Researcher: The target is 2-amino-4-hydroxy-6-hydroxymethyldihydropteridine diphosphokinase from Cyanobacteriota.

Target sequence: MHIDDRCTNQSQQIAIALGSNLGDSVAILTQAFAYLTGNYGLKLICHSHWYQTPPLGPPQPDFINGCAVLEMTHSPGDLLQILLATERHFGRFRRGKWQARTLDLDMIFYGHEMLNTPDLTIPHPEYHHRAFVLVPLAEIAPDWRDPHTGLTVRILAQKADRSGIMIIRDS

Starting minibinder sequence: NRPRPANGTPAEEREWRAEQLALKRKELLADRAELQGEARAQAADPERNSPEGREDRADIQEAFGALLIQFRVVRERVAARQ

Computed backbone of the complex, before any changes:
């Protein structure tokens, strides 16, 4: 179990996307940072403004979306488990109908790594087409590069369709 | 939960942090005991193998994994104190 072998205990910067469209979404997203840092030892480096974005699919409340860069020493698999547990803490899986999400957390980048396992794909497989990820990510990490294409987040965000995405300026 | 000393020396700060870590560990032990109780209740449920019962079991298993990570974080913070 010595995953904390000296070669693997390096600090890594990671990028996540956050979203919420149920409850007091801005408060929930802010509380998620405190939960991650307090319980799992992540260090928040910076986060974007929050953005109001239209939902896809069936009628439901607009999303509040944003991105953050964090620093931590967890493996990609442990980080995934941390994000899933944090989602569960703020949202509830109960018997019955699935509803709008109280909290969504997605791992976008894990340093410069590329990983493609059945349980985890890094960078996130859909981020490069999602304006509600790219716009806030470009605010805080414009010069980070997609390791598959070499394109910067800035360039990807410039190509994205930003229709309906509205910055929440006092965030 | 004792508040952080306002004008504490480095030694007083270290003692307060150690106390906070000990309190967190006590909390995690209580959470583990509660989760173990939930696991026993789920195992005894006649509906444990229904779709809902299987989902509850998966949620309990996920919660155990997350709890183990929290114990590891506390242990690493204690070890890093010196």
């Amino acid at each position: 179990m010595h995953i904390d072998d000296r070669c693997t205990n390096q600090s890594q910067q990671i990028a996540i996307a956050l979203g919420s469209n149920l409850g007091d979404s801005v408060a929930i997203l802010t509380q998620a940072f405190a939960y991650l840092t307090g319980n799992y030892g992540l260090k928040l480096i910076c986060h974007s403004h929050w953005y109001q974005t239209p939902p896809l699919g069936p009628p439901q409340p607009d999303f509040i979306n944003g991105c953050a860069v964090l620093e931590m020493t967890h493996s990609p698999g442990d980080l995934l488990q941390i994000l899933l547990a944090t989602e569960r803490h703020f949202g509830r899986f109960r018997r019955g109908k699935w509803q709008a999400r109280t909290l969504d957390l997605d791992m976008i980048f894990y340093g410069h790594e590329m990983l493609n396992t059945p349980d985890l794909t890094i960078p996130h497989p859909e981020y490069h087409h999602r304006a509600f990820v790219l716009v806030p990510l470009a605010e805080i990490a414009p010069d980070w590069r997609d390791p598959h294409t070499g394109l910067t987040v800035r360039i990807l965000a410039q190509k994205a369709d930003r229709s309906g995405i509205m910055i929440i300026r006092d965030s | 939960n004792r508040p952080r000393p306002a004008n504490g020396t480095p030694a007083e700060e270290r003692e307060w942090r150690a106390e906070q870590l000990a309190l967190k560990r006590k909390e995690l032990l209580a959470d583990r005991a509660e989760l173990q109780g939930e696991a026993r209740a789920q195992a005894a449920d006649p509906e444990r193998n229904s779709p809902e019962g299987r989902e509850d079991r998966a949620d309990i298993q996920e919660a155990f994994g997350a709890l183990l990570i929290q114990f590891r974080v506390v242990r690493e913070r204690v070890a890093a104190r010196q």

Modeller: Every structure here, and every gain, loss or lack of change, is a computational estimate rather than a measurement.

Researcher: With the starting binder as the template, what does A63L in helix 2 do?

Modeller: The modelled interaction gets weaker. A63 has no stable contact with the target, and the leucine variant cannot be placed reliably, so contacts don't explain the loss.

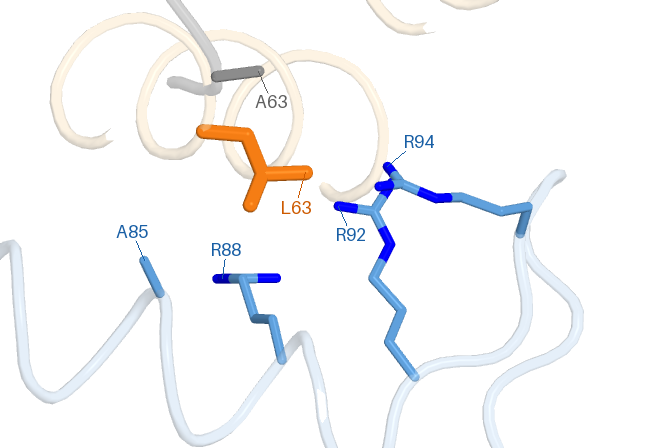
Binder mutation A63L, with the old side chain in gray, the new one in orange, and target residues A85, R88, R92 and R94 in blue. Each close-up shows one of several predicted models, with close polar atoms joined by dashes; a bond that most other predictions lack is treated as absent in the text.

Researcher: What about A66D, a turn further along?

Modeller: It is disfavored by the calculation. A66 only grazes target Y40, Q81 and A85. Aspartate adds a charge there, but this variant's binding mode is too uncertain to show how that charge is accommodated.

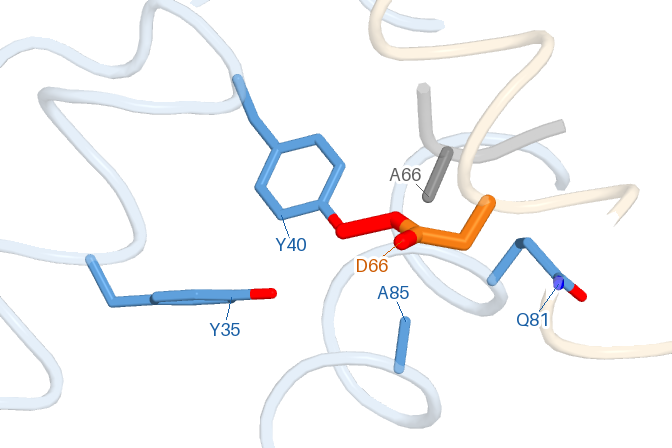
A66D with target residues Y35, Y40, Q81 and A85.

Researcher: And G8R/D59E, in a loop and helix 2 respectively?

Modeller: The modelled interaction is essentially unchanged, so the template stays. Neither residue at position 8 engages the target steadily. D59 brushes target R88, whereas the longer glutamate rests against it and forms salt bridges with target R88 and R92. Binder A66 also settles against target Y40. Added contacts need not improve a prediction.

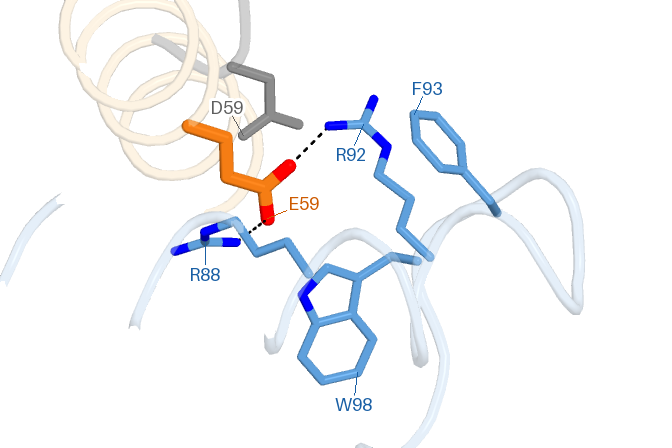
D59E with target residues R88, R92, F93 and W98.

Researcher: How does V73W in helix 2 fare?

Modeller: It is computed to be unfavorable. V73 sits against the ring of target Y40. Tryptophan may be too bulky for that spot, though no dependable pose is available to confirm it.

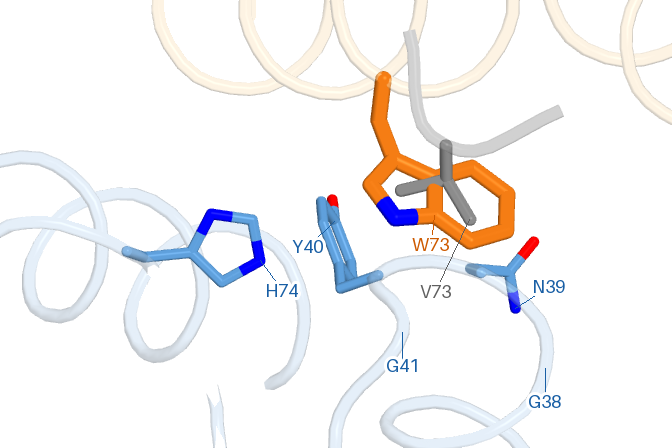
V73W with target residues N39, Y40, G41 and H74.

Researcher: What happens with I69K, on the same helix?

Modeller: The calculation disfavors it. I69 nestles among target Y40, D78, Q81 and I82. The lysine variant's placement is uncertain, but a charged side chain plausibly suits this partly hydrophobic patch poorly.

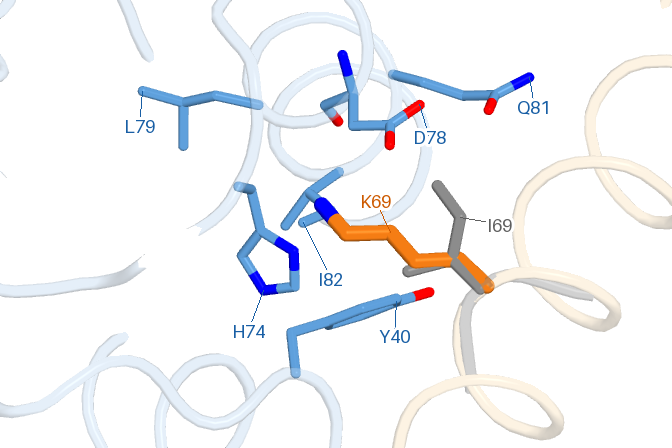
I69K laid onto the template's pose, with target Y40, D78, Q81 and I82.

Researcher: And R77N, near the end of helix 2?

Modeller: This weakens the modelled interaction. R77 donates a hydrogen bond to the backbone of target T37. Asparagine is probably too short to reach, although the variant yields no trustworthy complex.

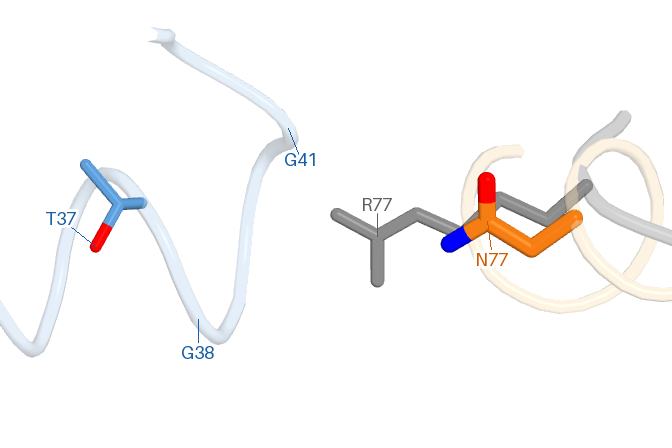
R77N with target residues T37, G38 and G41.

Researcher: Back at position 73, what does V73H give?

Modeller: A weaker modelled interaction, with no clear binding mode. A polar ring may be a poor substitute for valine's compact, nonpolar surface against target Y40.

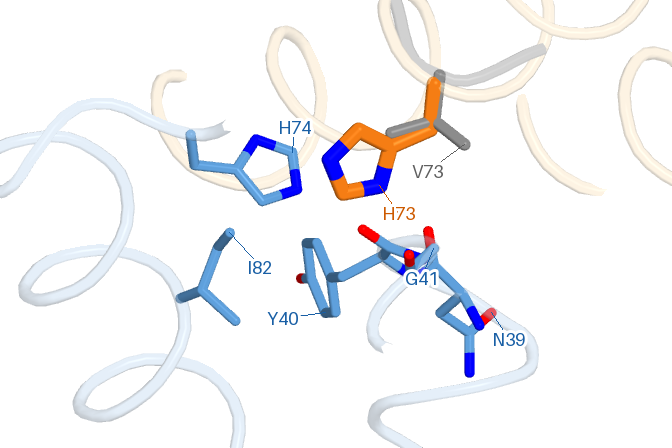
V73H overlaid on the template's pose, with target N39, Y40, H74 and I82.

Researcher: What about I69V?

Modeller: It is disfavored by the calculation, and the pose is uncertain. Valine keeps isoleucine's branching but has one carbon fewer, so it may underfill the space between target Y40 and I82.

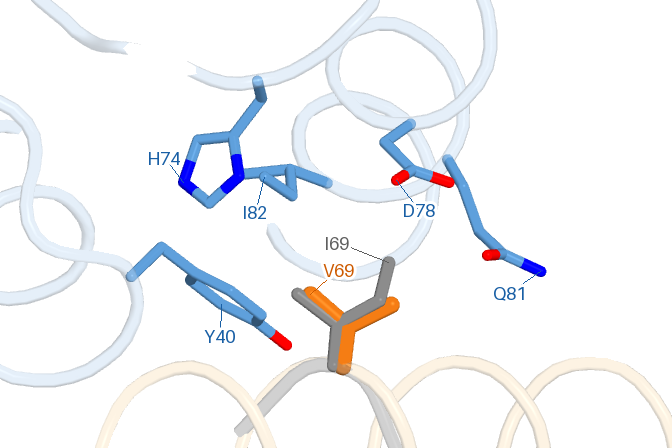
I69V placed in the template's pose, with target Y40, D78, Q81 and I82.

Researcher: And the pair A63Y/I69F?

Modeller: Together they are computed to be unfavorable, and the binder has no reliable placement. Phenylalanine may not fit where I69 meets target Y40 and I82. However, position 63 has already proved sensitive despite lacking steady contacts, so neither mutation can be singled out.

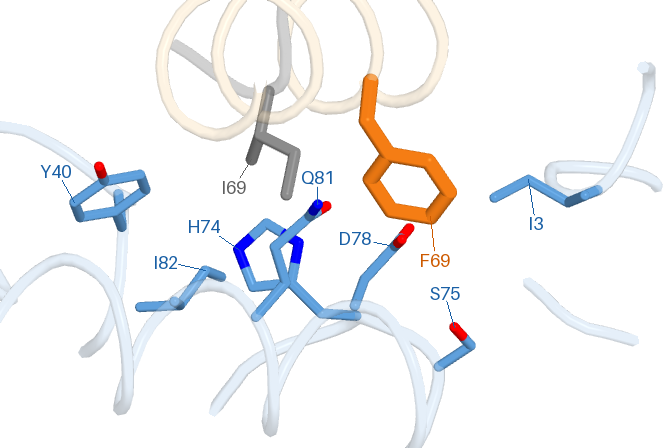
I69F laid onto the template's pose, with target Y40, H74, D78, Q81 and I82.

Researcher: What does E55R do, earlier in helix 2?

Modeller: The modelled interaction weakens. The mutation reverses a charge, but E55 has no persistent target partner and the variant's pose is unresolved, leaving the cause open.

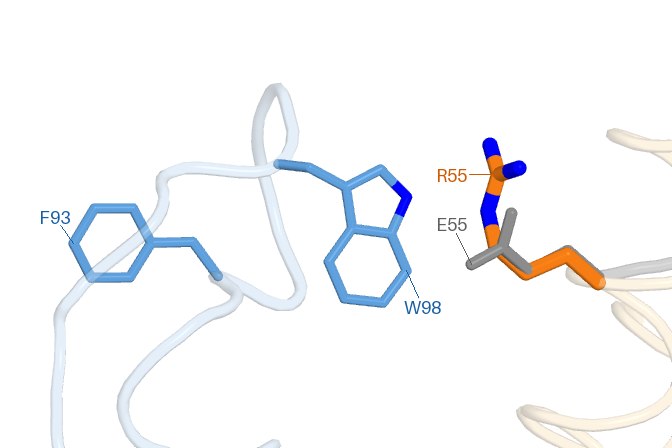
E55R with target residues F93 and W98.

Researcher: How about I69E?

Modeller: That is computed to be unfavorable, with no convincing pose. In the template's arrangement, glutamate would replace hydrophobic packing with a negative charge beside target D78, a likely source of repulsion.

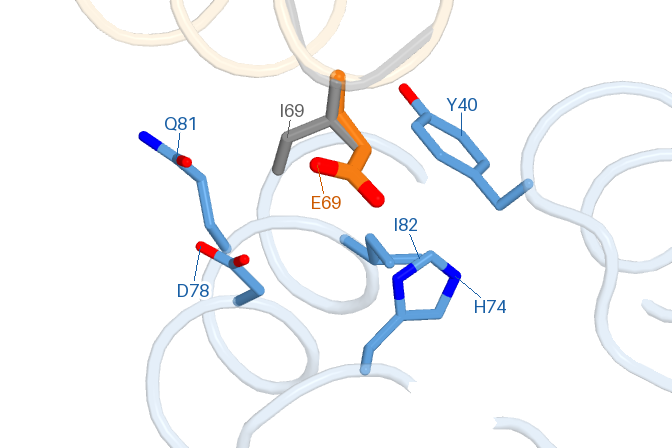
I69E overlaid on the template's pose, with target Y40, D78, Q81 and I82.

Researcher: And E62F in helix 2?

Modeller: The modelled interaction gets stronger, and this variant becomes the template. E62 only skims target L84 and R88, while phenylalanine lies against target Q81, L84, A85 and R88. Leucine, alanine and the carbon stems of glutamine and arginine offer a largely nonpolar helical surface, which probably suits an aromatic ring better than a carboxylate.

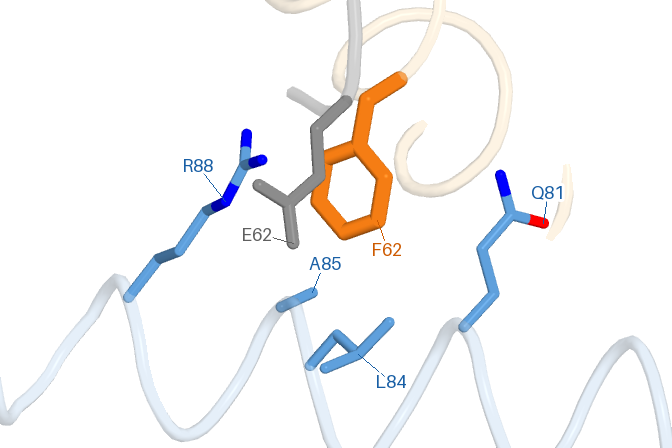
E62F with target residues Q81, L84, A85 and R88.

Researcher: With F62 carried forward, what does V73P do?

Modeller: It is strongly disfavored by the calculation, and no reliable complex emerges. Proline lacks the backbone hydrogen that a helix needs, so it may distort helix 2 as well as disturb the contact valine makes with target Y40.

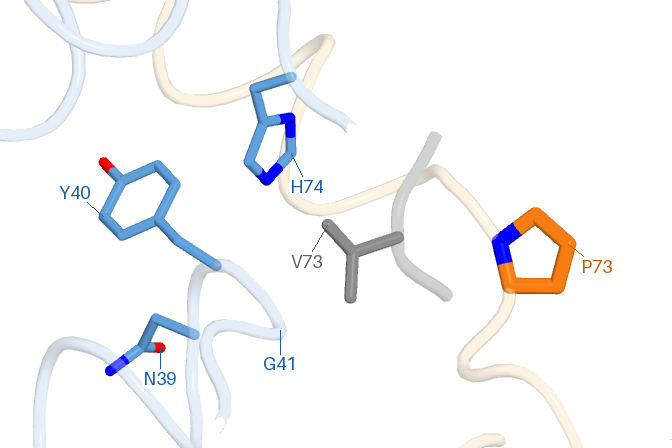
V73P placed in the template's pose, with target N39, Y40, G41 and H74.

Researcher: What about A66V?

Modeller: The modelled interaction gets weaker. Valine presses against target Y40 and A85, which alanine only grazes. However, binder I69 loses its packing with target Y40, and binder Q70 loses the hydrogen bond it makes to that tyrosine in this template. The local gain seems to cost more among the neighbors.

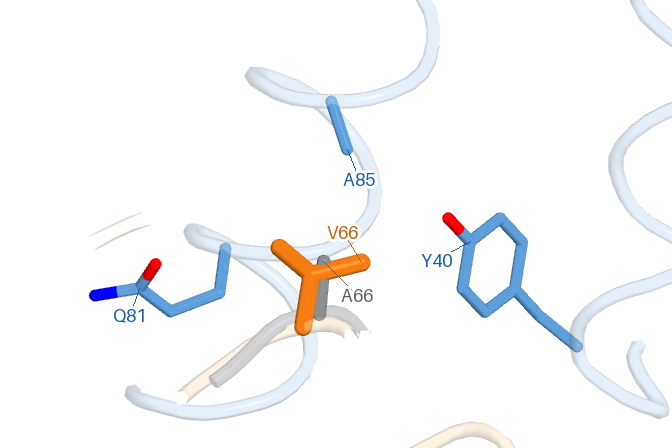
A66V with target residues Y40, Q81 and A85.

Researcher: How does D59W fare?

Modeller: The calculation disfavors it. In this template, D59 forms a salt bridge with target R88. Tryptophan lies against target R88 and R92 instead, and binder F62 loses its packing with R88. The new surface apparently fails to repay those losses.

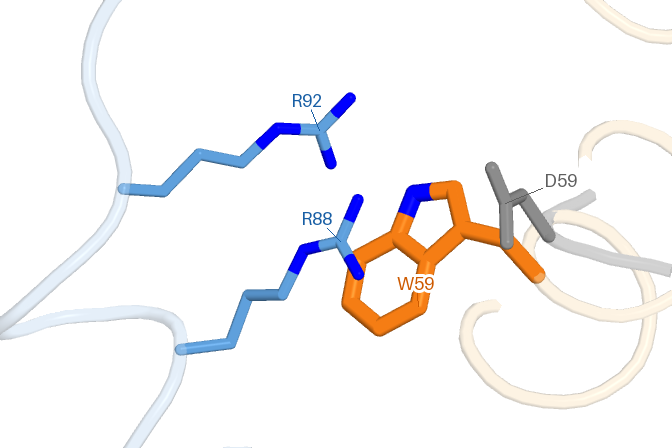
D59W with target residues R88 and R92.

Researcher: And A66D/L68R, both in helix 2?

Modeller: The modelled interaction gets much stronger, and both mutations join the template. Where alanine made only glancing contact, D66 hydrogen-bonds to target Y40 and fits against Y40 and A85. L68 had no steady partner, whereas R68 forms a salt bridge with target D78. The backbone of binder F62 gains a hydrogen bond to target Q81, while binder Q70 loses its bond to target Y40.

A66D alone is disfavored in the starting binder, so its effect may depend on F62, R68 or both. No variant isolates L68R, so the credit belongs to the pair.

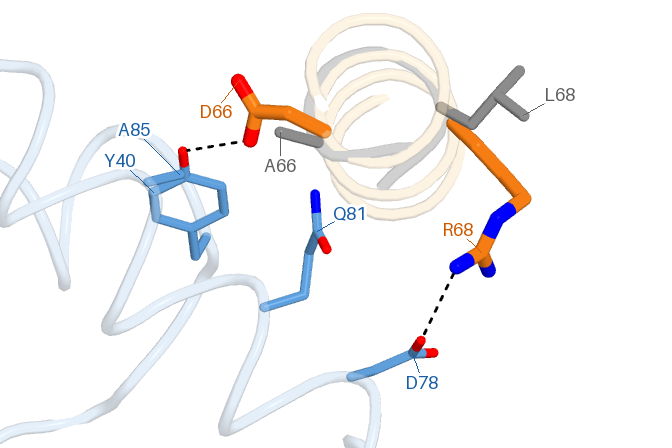
A66D/L68R with target residues Y40, D78, Q81 and A85.

Researcher: On that template, what does F62D/Q70S do?

Modeller: It is computed to be highly unfavorable, and the binding mode becomes uncertain. Aspartate removes the ring covering target Q81, L84, A85 and R88, while serine shortens a helix 2 side chain that leans on target Y40. Either loss could contribute.

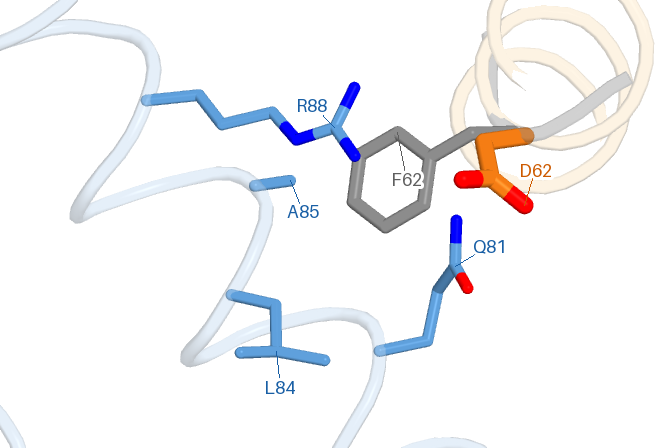
F62D laid onto the template's pose, with target Q81, L84, A85 and R88.

Researcher: And F62N/E76H?

Modeller: The modelled interaction becomes far weaker, without a dependable pose. Small, polar asparagine is unlikely to reproduce phenylalanine's packing. E76, late in helix 2, only brushes target N9 and T73, so losing F62 is the likelier cause, though the two mutations aren't separated.

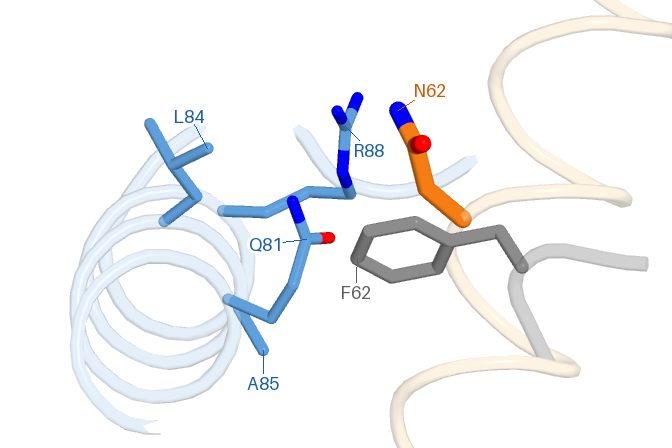
F62N with target residues Q81, L84, A85 and R88.

Researcher: Which variant is best overall?

Modeller: The one carrying E62F/A66D/L68R. The calculation favors it greatly over the start, and its interface is predicted with confidence.

Final sequence: NRPRPANGTPAEEREWRAEQLALKRKELLADRAELQGEARAQAADPERNSPEGREDRADIQFAFGDLRIQFRVVRERVAARQ

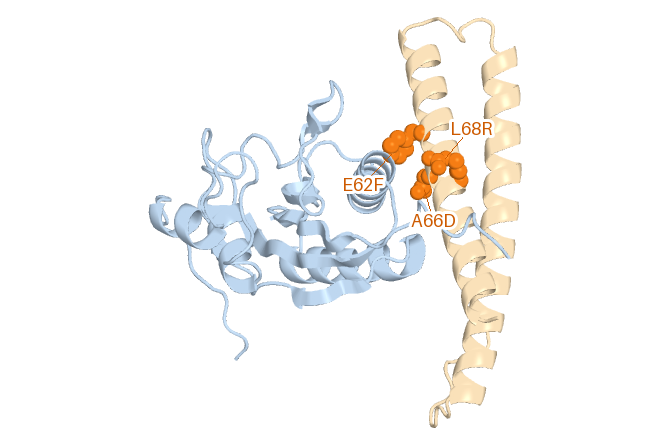
The whole final complex, with the target in pale blue, the binder in pale orange and the E62F/A66D/L68R side chains as orange spheres.

Researcher: What does this target want from a binder?

Modeller: The predictions favor a helix that lays well-fitted nonpolar side chains across target Y40 and the target helix spanning D78 to R88. That means an aromatic ring at binder position 62 over target L84 and A85, isoleucine at 69 against target Y40 and I82, and compact valine at 73. Binder Q70 adds packing against Y40.

Around that core, they favor complementary polar groups: an acid at binder position 59 for target R88, and arginines at 68 and 72 for target D78, with R72 also hydrogen-bonding to target H74. Aspartate at 66 bonds to target Y40, but is favored only in the company of F62 and R68. Long donors secure the edge, with binder K24 reaching target N39 and binder R77 reaching the backbone of target T37 and G38.

In the binder, the predictions disfavor charge or a smaller side chain at 69, tryptophan, histidine or proline at 73, valine at 66, tryptophan at 59 and asparagine at 77. They also disfavor the paired mutations that put small polar residues at 62, and, for reasons the contacts don't reveal, A63L and E55R. Above all, they favor adding contacts in ways that preserve the packing of F62 and I69.